User: The target is a TusE/DsrC/DsvC family sulfur relay protein from bacteria, and the binder is a nanobody.

Target sequence: MPTIEHNGSSFTVDEDGFLTRGMEEWNEHWIDYVKGVEGIGDLTDEHRKVIDTLQDYYKKNGIAPMVRILSKTTGFPLKRIYELFPSGPGKGACKMAGLPKPTGCV

Starting nanobody, numbered sequentially along the chain: QVQLVESGGGSVQAGGSLRLSCAASGKTDFVIYMGWFRQAPGKEREGVAALNVFRGDTYYADSVKGRFTVSLDNAKNTVYLQMNSLKPEDTALYYCAASELDLDGPLPVSGYGYWGQGTQVTVSA

A model of the two together, with the target as the first chain:
């Protein structure tokens, strides 16, 4: 039911703002929307690396990576991930990557 | 592994104050939340206060808001619980806990994988 309209794109989200269809609806307009809501400026290669890592891991494993795995795979300390995504790896990075809301595994 | 050691428990009369400490050691680089939980006799363990160690956000159970304050000393990997205006209903075994998960609500017990041994707080009427 909740629908977000952004730059001509329509996204169905849960009450916490995560895509209900996950990566099926994910695109550059979703990133543009989330960065605005999260107060993130222009995305850097580091932001993109985190997003790509999350998406690739999720496609392979069916769940989001634990923060230890995310940190090891990206090469970024957890502190850096919080600098890139102020709402954190779950509520920030996973949301922007189009992953479902993490439960207890991220 | 993460080891947690609580201290500062004791007996106090109603209206008094206590300060609990929880020293974290081991591989703490991925600890995101540290929290205080309590369990009174015959009751389930419940979340009291928690904080996100990277953002500094704090969370409190309604029963302790305005009376308890959770804080962190980053240099010492130590979290504190300042308990003011204590009531007999606050009598419980208090536990420190740590989570490597990016929790949405950090007060539920289920989010925490590392636990201390507990420190007793007793509040006399």
């Amino acid at each position: 039911m909740p629908t977000i309209e952004h730059n001509g794109s329509s996204f169905t989200v849960d009450e916490d703002g995560f895509l209900t269809r996950g990566m099926e609806e994910w695109n550059e307009h979703w990133i543009d929307y989330v960065k605005g809501v999260e107060g993130i400026g222009d995305l850097t290669d580091e932001h993109r690396k985190v997003i790509d890592t999350l998406q690739d891991y999720y496609k392979k494993n069916g769940i989001a990576p634990m923060v230890r795995i995310l940190s090891k795979t990206t090469g970024f300390p957890l502190k850096r991930i919080y600098e890139l995504f102020p709402s954190g790896p779950g509520k920030g990075a996973c949301k922007m990557a189009g992953l479902p809301k993490p439960t207890g595994c991220v | 592994q993460v080891q947690l050691v609580e201290s500062g428990g004791g007996s106090v009369q109603a209206g008094g104050s206590l300060r609990l400490s929880c020293a974290a050691s081991g591989k703490t680089d991925f600890v995101i939340y540290m929290g205080w939980f309590r369990q009174a006799p015959g009751k389930e363990r419940e979340g009291v206060a928690a904080l996100n160690v990277f953002r500094g956000d704090t969370y409190y159970a309604d029963s302790v808001k305005g009376r308890f304050t959770v804080s962190l000393d980053n240099a010492k990997n130590t979290v504190y619980l300042q308990m003011n205006s204590l009531k007999p209903e606050d009598t419980a075994l208090y536990y420190c806990a740590a989570s490597e998960l990016d929790l949405d609500g950090p007060l539920p017990v289920s989010g925490y994988g590392y636990w201390g041994q507990g420190t007793q707080v007793t509040v006399s009427a």

Structures and binding changes alike are a computational model's predictions, not experimental observations. The first mutant has phenylalanine in place of Ile32 and leucine in place of Phe54. How does it fare?

Model: With phenylalanine at 32 and leucine at 54, the mutant ranks far lower than the starting design, which remains the current lead. In the lead, Ile32 in CDR1 packs against the target's Val67 and Leu78, while Phe54 in CDR2 covers Leu78, Lys79 and Tyr82. The model finds no reliable placement for the mutant. Leucine lacks the aromatic ring of Phe54, which may matter beside Tyr82, but the pair doesn't show which mutation does the harm.

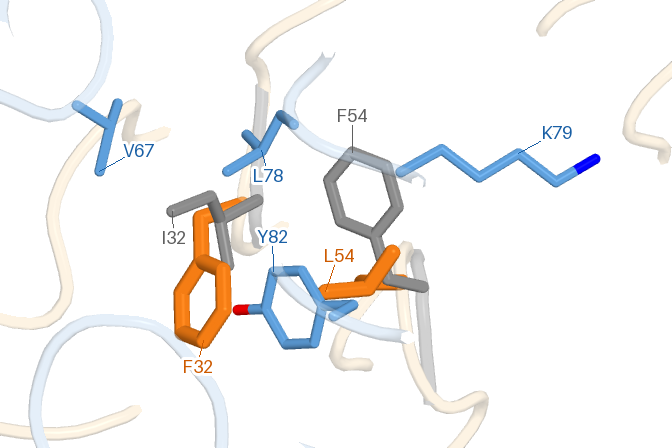
Phenylalanine in place of Ile32 and leucine in place of Phe54, orange over the old gray side chains and laid onto the earlier pose, with the target's Val67, Leu78, Lys79 and Tyr82 in blue. Only one of the repeated predictions is pictured each time, with dashes for its possible hydrogen bonds; a bond that most other predictions lack is treated as absent in the text.

User: What about glutamine in place of Arg55, together with valine in place of Leu103?

Model: Glutamine at 55 with valine at 103 is computed to be about neutral, so the current lead stays. Arg55, in CDR2, packs on the target's Tyr82 and hydrogen-bonds to the backbone of Pro86. Glutamine keeps both contacts and adds the backbone of Ser87. In CDR3, the backbone hydrogen bond from Leu103 to Lys91 disappears, and Val103 only grazes Pro102, Thr103 and Gly104. Nearby, the binder's Asp104 gains a salt bridge with Lys91. These gains and losses may roughly cancel.

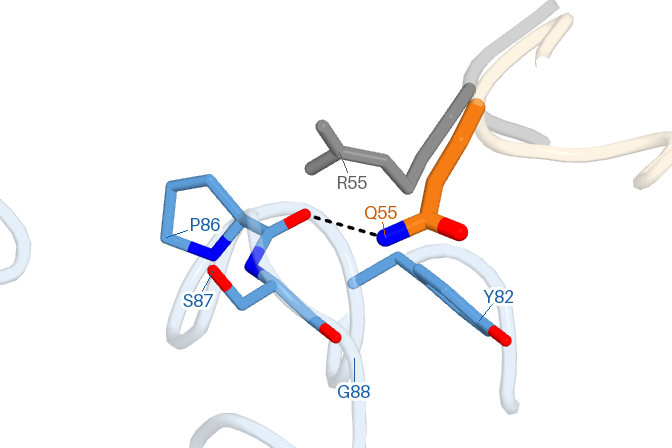
Glutamine in place of Arg55, near the target's Tyr82, Pro86, Ser87 and Gly88.

User: Next, asparagine in place of Asp29 and serine in place of Asp102?

Model: The mutant with Asn29 and Ser102 is predicted to destabilize the complex severely, and the lead is unchanged. Asp29 in CDR1 has only a marginal contact with the target's Leu78. Asp102 in CDR3 does much more: it packs on Pro89, forms a salt bridge with Lys91, hydrogen-bonds to the backbone of Gly90 and Lys91, and pairs backbone to backbone with Val106. No dependable pose emerges for the mutant. Serine has no charge to offer Lys91, a likely part of the loss, though the mutations aren't separated.

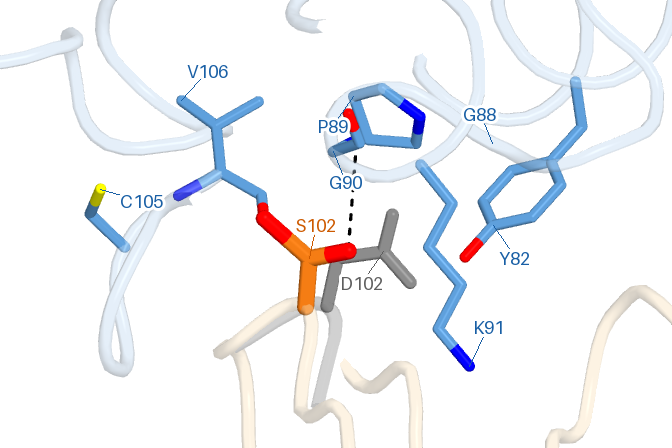
Serine in place of Asp102, near the target's Gly88, Pro89, Gly90, Lys91 and Val106.

User: How does leucine in place of Ile32 do alongside arginine in place of Leu101?

Model: Leucine at 32 with arginine at 101 is strongly disfavored by the calculation, so the lead holds. Ile32 sits against the target's Val67 and Leu78, and Leu101, in CDR3, packs on Gly104 and Cys105. The model can't place the mutant with confidence. Putting a charged side chain where a greasy one packs is a plausible cost at 101, but Leu32 could also contribute.

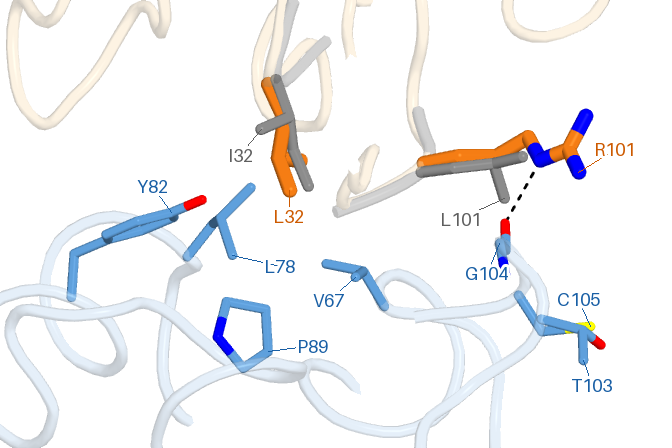
Leucine in place of Ile32 and arginine in place of Leu101, near the target's Val67, Leu78, Gly104 and Cys105.

User: And tyrosine in place of Phe30 with valine in place of Asp104?

Model: Tyrosine at 30 and valine at 104 leave the predicted affinity about where it was, and the lead stays. Phe30 in CDR1 packs on the target's Val67, Arg68, Ser71 and Leu78; Tyr30 keeps all but Leu78. In CDR3, Asp104 has a salt bridge with Lys101 but also sits near the like-charged Asp16. Val104 makes no lasting contact, while Leu103 swaps its backbone hydrogen bond to Lys91 for packing on Gly90, Lys91 and Pro102. Losing both an attraction and a repulsion at 104 may help explain the small net effect.

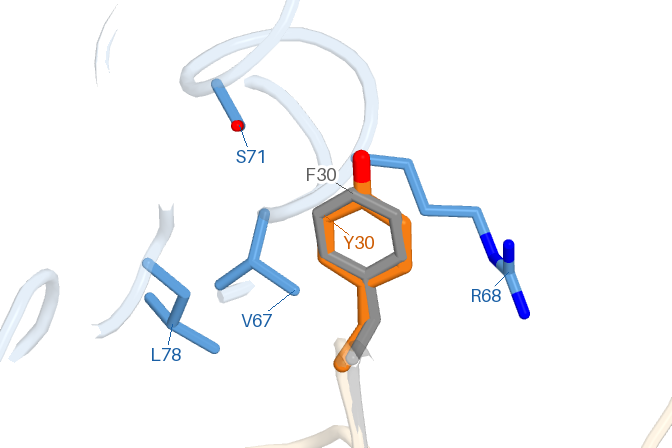
Tyrosine in place of Phe30, near the target's Val67, Arg68, Ser71 and Leu78.

User: Does glutamine in place of Phe54, again with valine in place of Asp104, change the ranking?

Model: With Gln54 and Val104, the mutant ranks far lower, and the lead is kept. Phe54 packs on the target's Leu78, Lys79 and Tyr82, and Asp104 has its salt bridge with Lys101. This time the model settles on no trustworthy pose. Val104 was tolerated beside Tyr30, so suspicion falls on Gln54, a polar side chain replacing an aromatic one. That remains an inference, since Gln54 isn't tried alone.

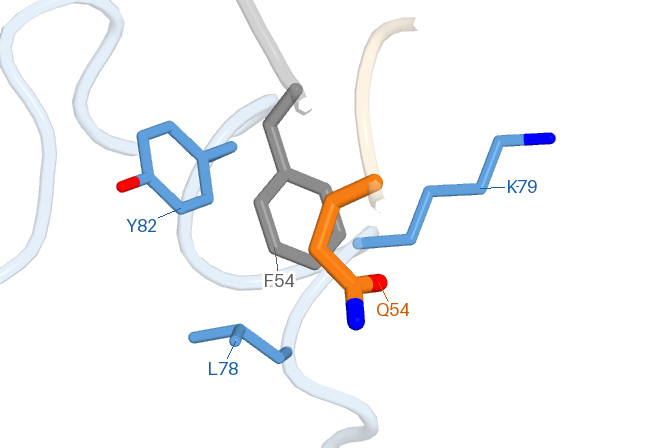
Glutamine in place of Phe54, near the target's Leu78, Lys79 and Tyr82.

User: What happens with histidine in place of Leu101 and serine in place of Asp102?

Model: His101 and Ser102 together are computed to be highly unfavorable; the lead doesn't change. The mutations replace neighbors in CDR3: Leu101, which packs on the target's Gly104 and Cys105, and Asp102, which holds Lys91 and the backbone around it. The predicted pose is too uncertain to read new contacts from. Loss of the negative charge facing Lys91 is again a reasonable suspect, with the share due to His101 unknown.

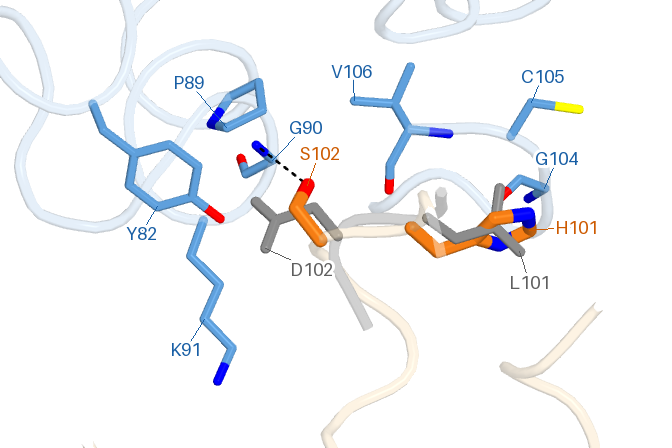
Histidine in place of Leu101 and serine in place of Asp102, near the target's Pro89, Gly90, Lys91, Gly104 and Cys105.

User: Now methionine in place of Asp29 and glutamine in place of Leu103?

Model: Met29 with Gln103 is predicted to destabilize the complex by a wide margin, leaving the lead in place. The old contacts don't explain so large a drop. Asp29 only just reaches the target's Leu78, and Leu103 contributes a hydrogen bond to Lys91 through its backbone rather than its side chain. The mutant has no reliable pose, so neither mutation can be singled out.

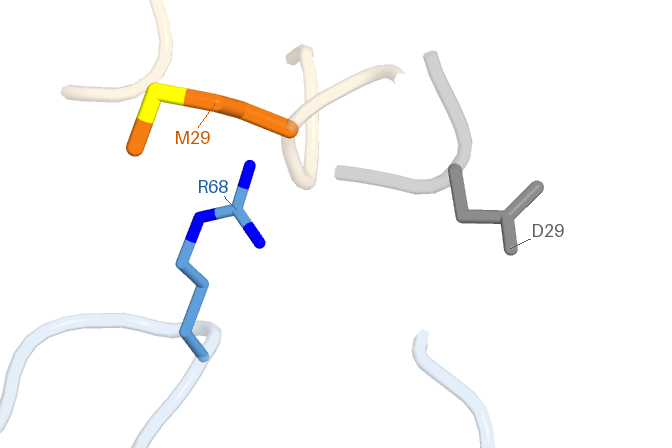
Methionine in place of Asp29, laid onto the earlier pose, with the target's Arg68.

User: How about serine in place of Phe30 and isoleucine in place of Arg55?

Model: Predicted affinity is far lower with Ser30 and Ile55, and the lead remains. Phe30 covers the target's Val67, Arg68, Ser71 and Leu78. Arg55 packs on Tyr82 and hydrogen-bonds to the backbone of Pro86. The model no longer places the binder convincingly. Serine is small and polar, so it probably covers that CDR1 contact patch poorly; Ile55 can't make Arg55's side-chain hydrogen bond, and its part in the result is unresolved.

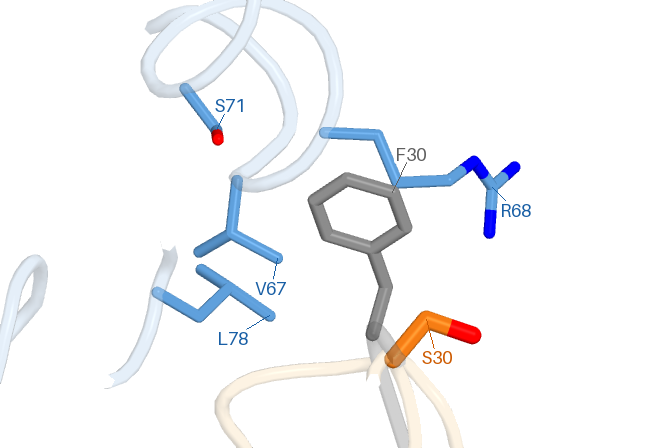
Serine in place of Phe30, near the target's Val67, Arg68, Ser71 and Leu78.

User: Methionine in place of Phe30, with tyrosine in place of Phe54: what is predicted?

Model: Met30 and Tyr54 give a mutant that ranks plainly lower, though the drop is smaller than a collapse, and the lead stands. The contacts don't show why. Met30 still packs on the target's Val67, Arg68, Ser71 and Leu78, and Tyr54 still reaches Leu78, Lys79 and Tyr82. Asp102 even gains packing on Val106. Contact lists can look intact while the predicted ranking falls.

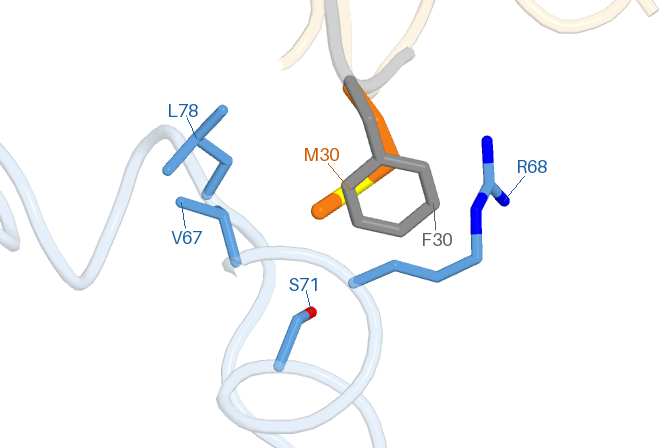
Methionine in place of Phe30, near the target's Val67, Arg68, Ser71 and Leu78.

User: What if glutamine takes the place of Phe30 and tryptophan the place of Asp104?

Model: Gln30 plus Trp104 is strongly disfavored by the calculation, and the lead is untouched. Gln30 keeps only faint contact with the four target residues that Phe30 packed against. Trp104 loses the salt bridge with Lys101, yet packs on Asp16, Phe18, Lys91 and Lys101 and hydrogen-bonds to the backbone of Pro102. These new contacts evidently don't rescue the mutant. The weaker grip of polar Gln30 is a likely contributor.

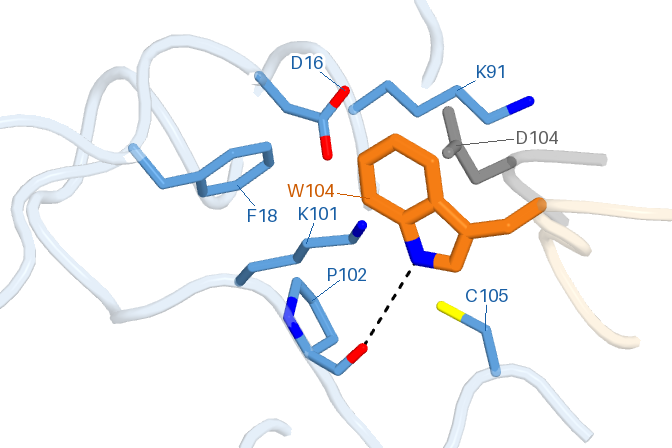
Tryptophan in place of Asp104, near the target's Asp16, Phe18, Lys91, Lys101 and Pro102.

User: And leucine in place of Phe54 with arginine in place of Tyr114?

Model: Leu54 and Arg114 together rank far lower, so the lead carries on. Phe54 packs on the target's Leu78, Lys79 and Tyr82, whereas Tyr114 in CDR3 makes only slight contact with Arg68. The mutant yields no pose worth trusting. Arg114 would bring a second positive charge toward Arg68, a possible penalty, but Leu54 is just as much in question.

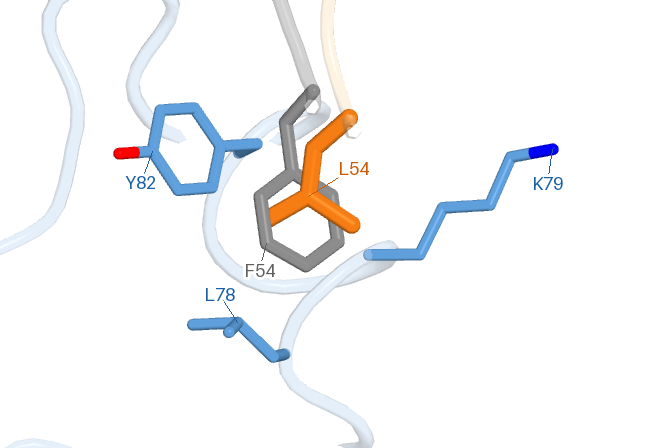
Leucine in place of Phe54, near the target's Leu78, Lys79 and Tyr82.

User: Leucine in place of Phe54 once more, now with asparagine in place of Leu101?

Model: Leu54 with Asn101 is computed to be very unfavorable, and the lead is retained. Here the contacts can be read. Leu54 still packs on the target's Leu78 and Tyr82 but loses Lys79, and Asn101 no longer holds Gly104 or Cys105. Leu103's backbone hydrogen bond to Lys91 and Asp104's contacts with Lys101, including the salt bridge, also go. Ile32 gains Tyr82, Asp102 gains Gly88 and Leu103 gains Gly90. The smaller, non-aromatic Leu54 may loosen the fit, though Asn101 shares the blame.

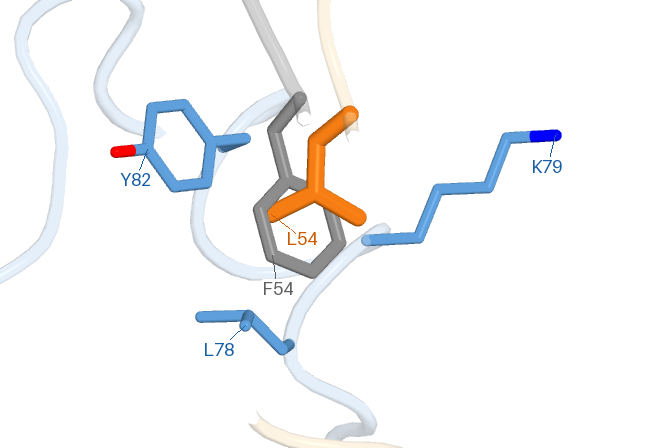
Leucine in place of Phe54, near the target's Leu78, Lys79 and Tyr82, in the mutant that also carries Asn101.

User: How does tyrosine in place of Asp102 rank beside phenylalanine in place of Leu103?

Model: Tyr102 with Phe103 ranks level with the lead, which therefore stays. Tyr102 gives up Asp102's salt bridge with the target's Lys91 and its hydrogen bonds around Gly90, Lys91 and Val106. In exchange it packs on Val67, Pro89, Gly90 and Cys94 and hydrogen-bonds to the backbone of Pro65. Phe103 merely brushes Pro102 and Gly104. The large aromatic side chain may compensate for the lost charge, something small Ser102 couldn't do.

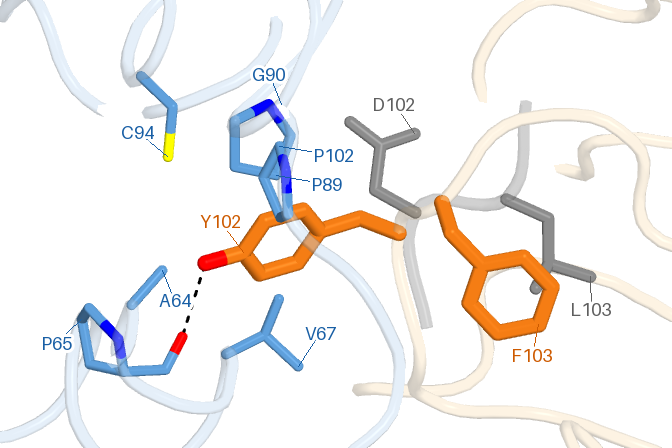
Tyrosine in place of Asp102 and phenylalanine in place of Leu103, near the target's Pro65, Val67, Pro89, Gly90, Cys94 and Pro102.

User: What of glutamine in place of Ile32 and threonine in place of Asp104?

Model: Gln32 and Thr104 are favored by the calculation: the mutant ranks higher and becomes the current lead. Gln32 gives up Val67 but packs on the target's Leu78, Tyr82 and Pro89 and hydrogen-bonds to Tyr82. Thr104 loses the salt bridge with Lys101, along with the nearby like charge of Asp16, and just touches Lys91. Elsewhere, Tyr33 now hydrogen-bonds to Lys91 and Asn52 to Tyr82, while Arg55 shifts its hydrogen bond from the backbone of Pro86 to that of Ser87. The polar side chain of Gln32 probably helps by bonding Tyr82, but credit belongs to the pair.

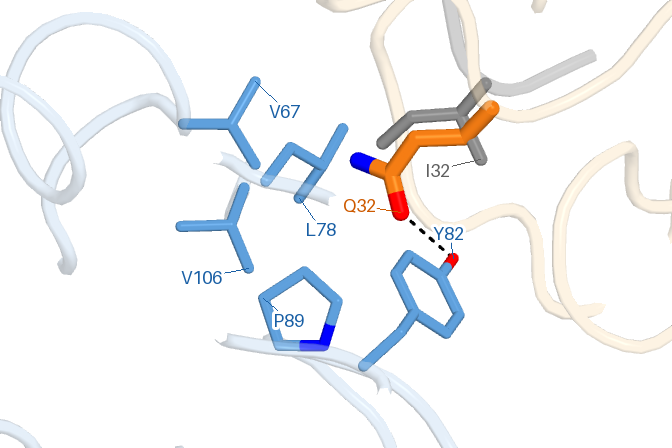
Glutamine in place of Ile32, near the target's Val67, Leu78, Tyr82, Pro89 and Val106.

User: On that lead, what do serine in place of Asp29 and glycine in place of Tyr33 do?

Model: Ser29 and Gly33 are predicted to destabilize the complex heavily, so the lead with Gln32 and Thr104 stays. Asp29 remains a marginal contact near the target's Leu78, but Tyr33, also in CDR1, hydrogen-bonds to Lys91. No firm pose is found for the mutant. Glycine has no side chain with which to replace that bond, a likely though unisolated cause.

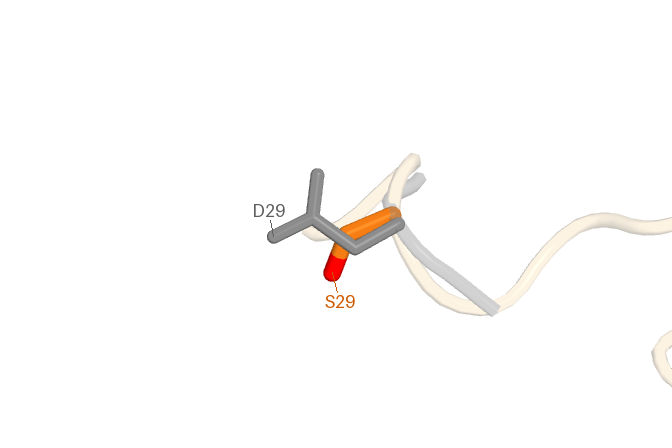
Serine in place of Asp29, laid onto the earlier pose, with no target residue close enough to be drawn.

User: Then asparagine in place of Asp29 and proline in place of Asn52?

Model: With Asn29 and Pro52, predicted affinity is far lower, and the lead is kept. Asn52 in CDR2 hydrogen-bonds to the target's Tyr82 through its side chain, whereas Asp29 adds little. The model's placement of the mutant is unreliable. Proline's side chain can't form such a hydrogen bond, which may account for part of the fall; Asn29 can't be cleared.

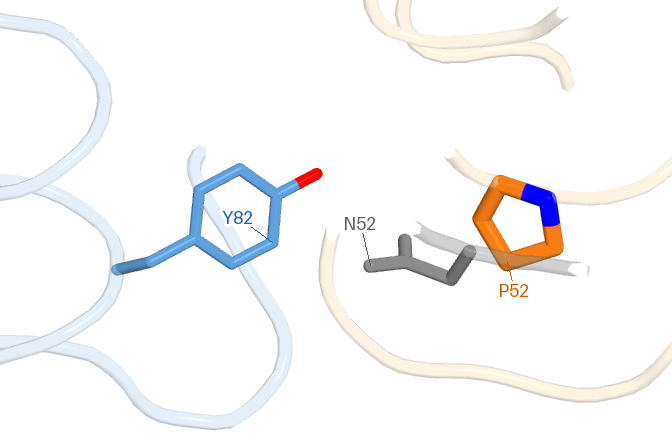
Proline in place of Asn52, near the target's Tyr82.

User: Glutamate in place of Phe30, with serine in place of Asp102?

Model: Glu30 with Ser102 ranks far lower, and the lead survives intact. Phe30 packs on the target's Val67, Arg68, Ser71 and Leu78. Asp102 has its salt bridge with Lys91, plus hydrogen bonds to the backbone of Gly90 and Lys91 and a backbone pairing with Val106. The mutant gets no credible pose. Ser102 again removes the charge facing Lys91, but Glu30 also replaces an aromatic side chain, so the cause stays shared.

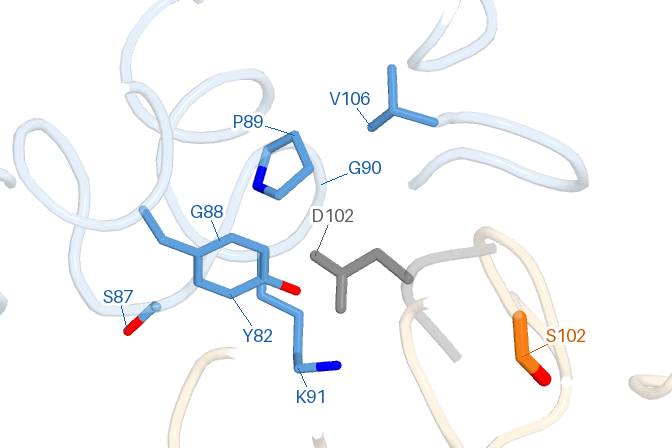
Serine in place of Asp102, laid onto the earlier pose, with the target's Gly88, Pro89, Gly90, Lys91 and Val106.

User: And tyrosine in place of Phe30 with threonine in place of Arg55?

Model: Tyr30 and Thr55 are predicted to stabilize the complex greatly, and this mutant becomes the current lead. Tyr30 keeps packing on the target's Val67, Arg68, Ser71 and Leu78. Thr55 still packs on Tyr82 but drops Arg55's hydrogen bond to the backbone of Ser87. It also removes a positive charge that, in the previous lead, sat near Lys91; that relief may help. Gln32 gains a hydrogen bond to the backbone of Val106, Leu101 packs on Gly104, and Thr104 packs on Lys91. The two mutations aren't tested apart.

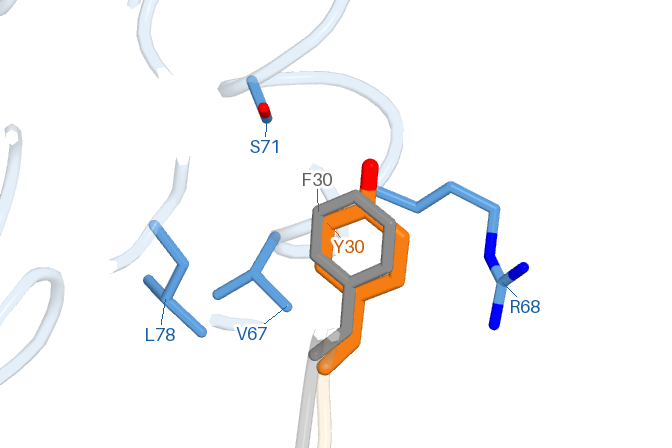
Tyrosine in place of Phe30, near the target's Val67, Arg68, Ser71 and Leu78.

User: Which design is best overall?

Model: The best is that last mutant, which carries Tyr30, Gln32, Thr55 and Thr104 and is computed to rank far above the starting nanobody.

Final nanobody: QVQLVESGGGSVQAGGSLRLSCAASGKTDYVQYMGWFRQAPGKEREGVAALNVFTGDTYYADSVKGRFTVSLDNAKNTVYLQMNSLKPEDTALYYCAASELDLTGPLPVSGYGYWGQGTQVTVSA

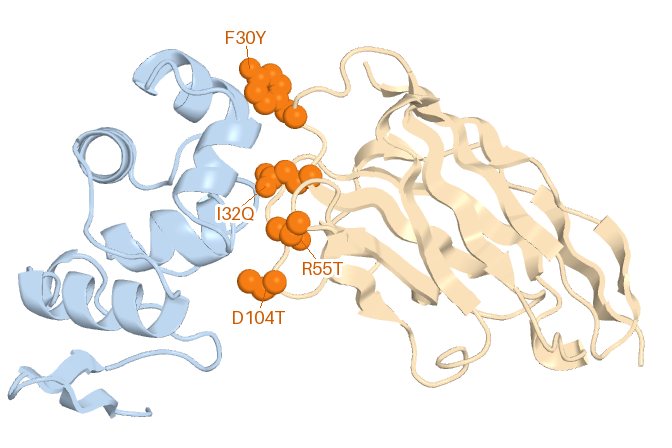
The whole final complex, with the target in pale blue, the binder in pale orange and the side chains that differ from the start as orange spheres.

User: What does this target want from a binder?

Model: The predictions favor an aromatic side chain at 30, over the target's Val67, Arg68, Ser71 and Leu78. Tyrosine is the best supported; serine, glutamine and glutamate all appear in mutants that fall far, and methionine in one that falls less. Position 54 also seems to want phenylalanine against Leu78, Lys79 and Tyr82. Leucine fails there with three different partners, and glutamine looks poor too.

Tyr82 also rewards polar partners. Gln32 and Asn52 hydrogen-bond to it, and Thr55 packs on it without placing a positive charge near Lys91. Lys91 itself is met by Tyr33 and by Asp102, whose negative charge suits it. Serine at 102 is best avoided, whereas tyrosine is tolerated alongside Phe103. Leu101 is best left greasy, since arginine, histidine and asparagine each accompany a large loss. Position 104 is more forgiving: threonine is part of an improvement, and valine's effect depends on its partner. Glu100 keeps a salt bridge with Arg68 and is never varied, so its importance is untested.

Nearly all these lessons come from paired mutations, so they are leads for single-mutation tests, not settled rules.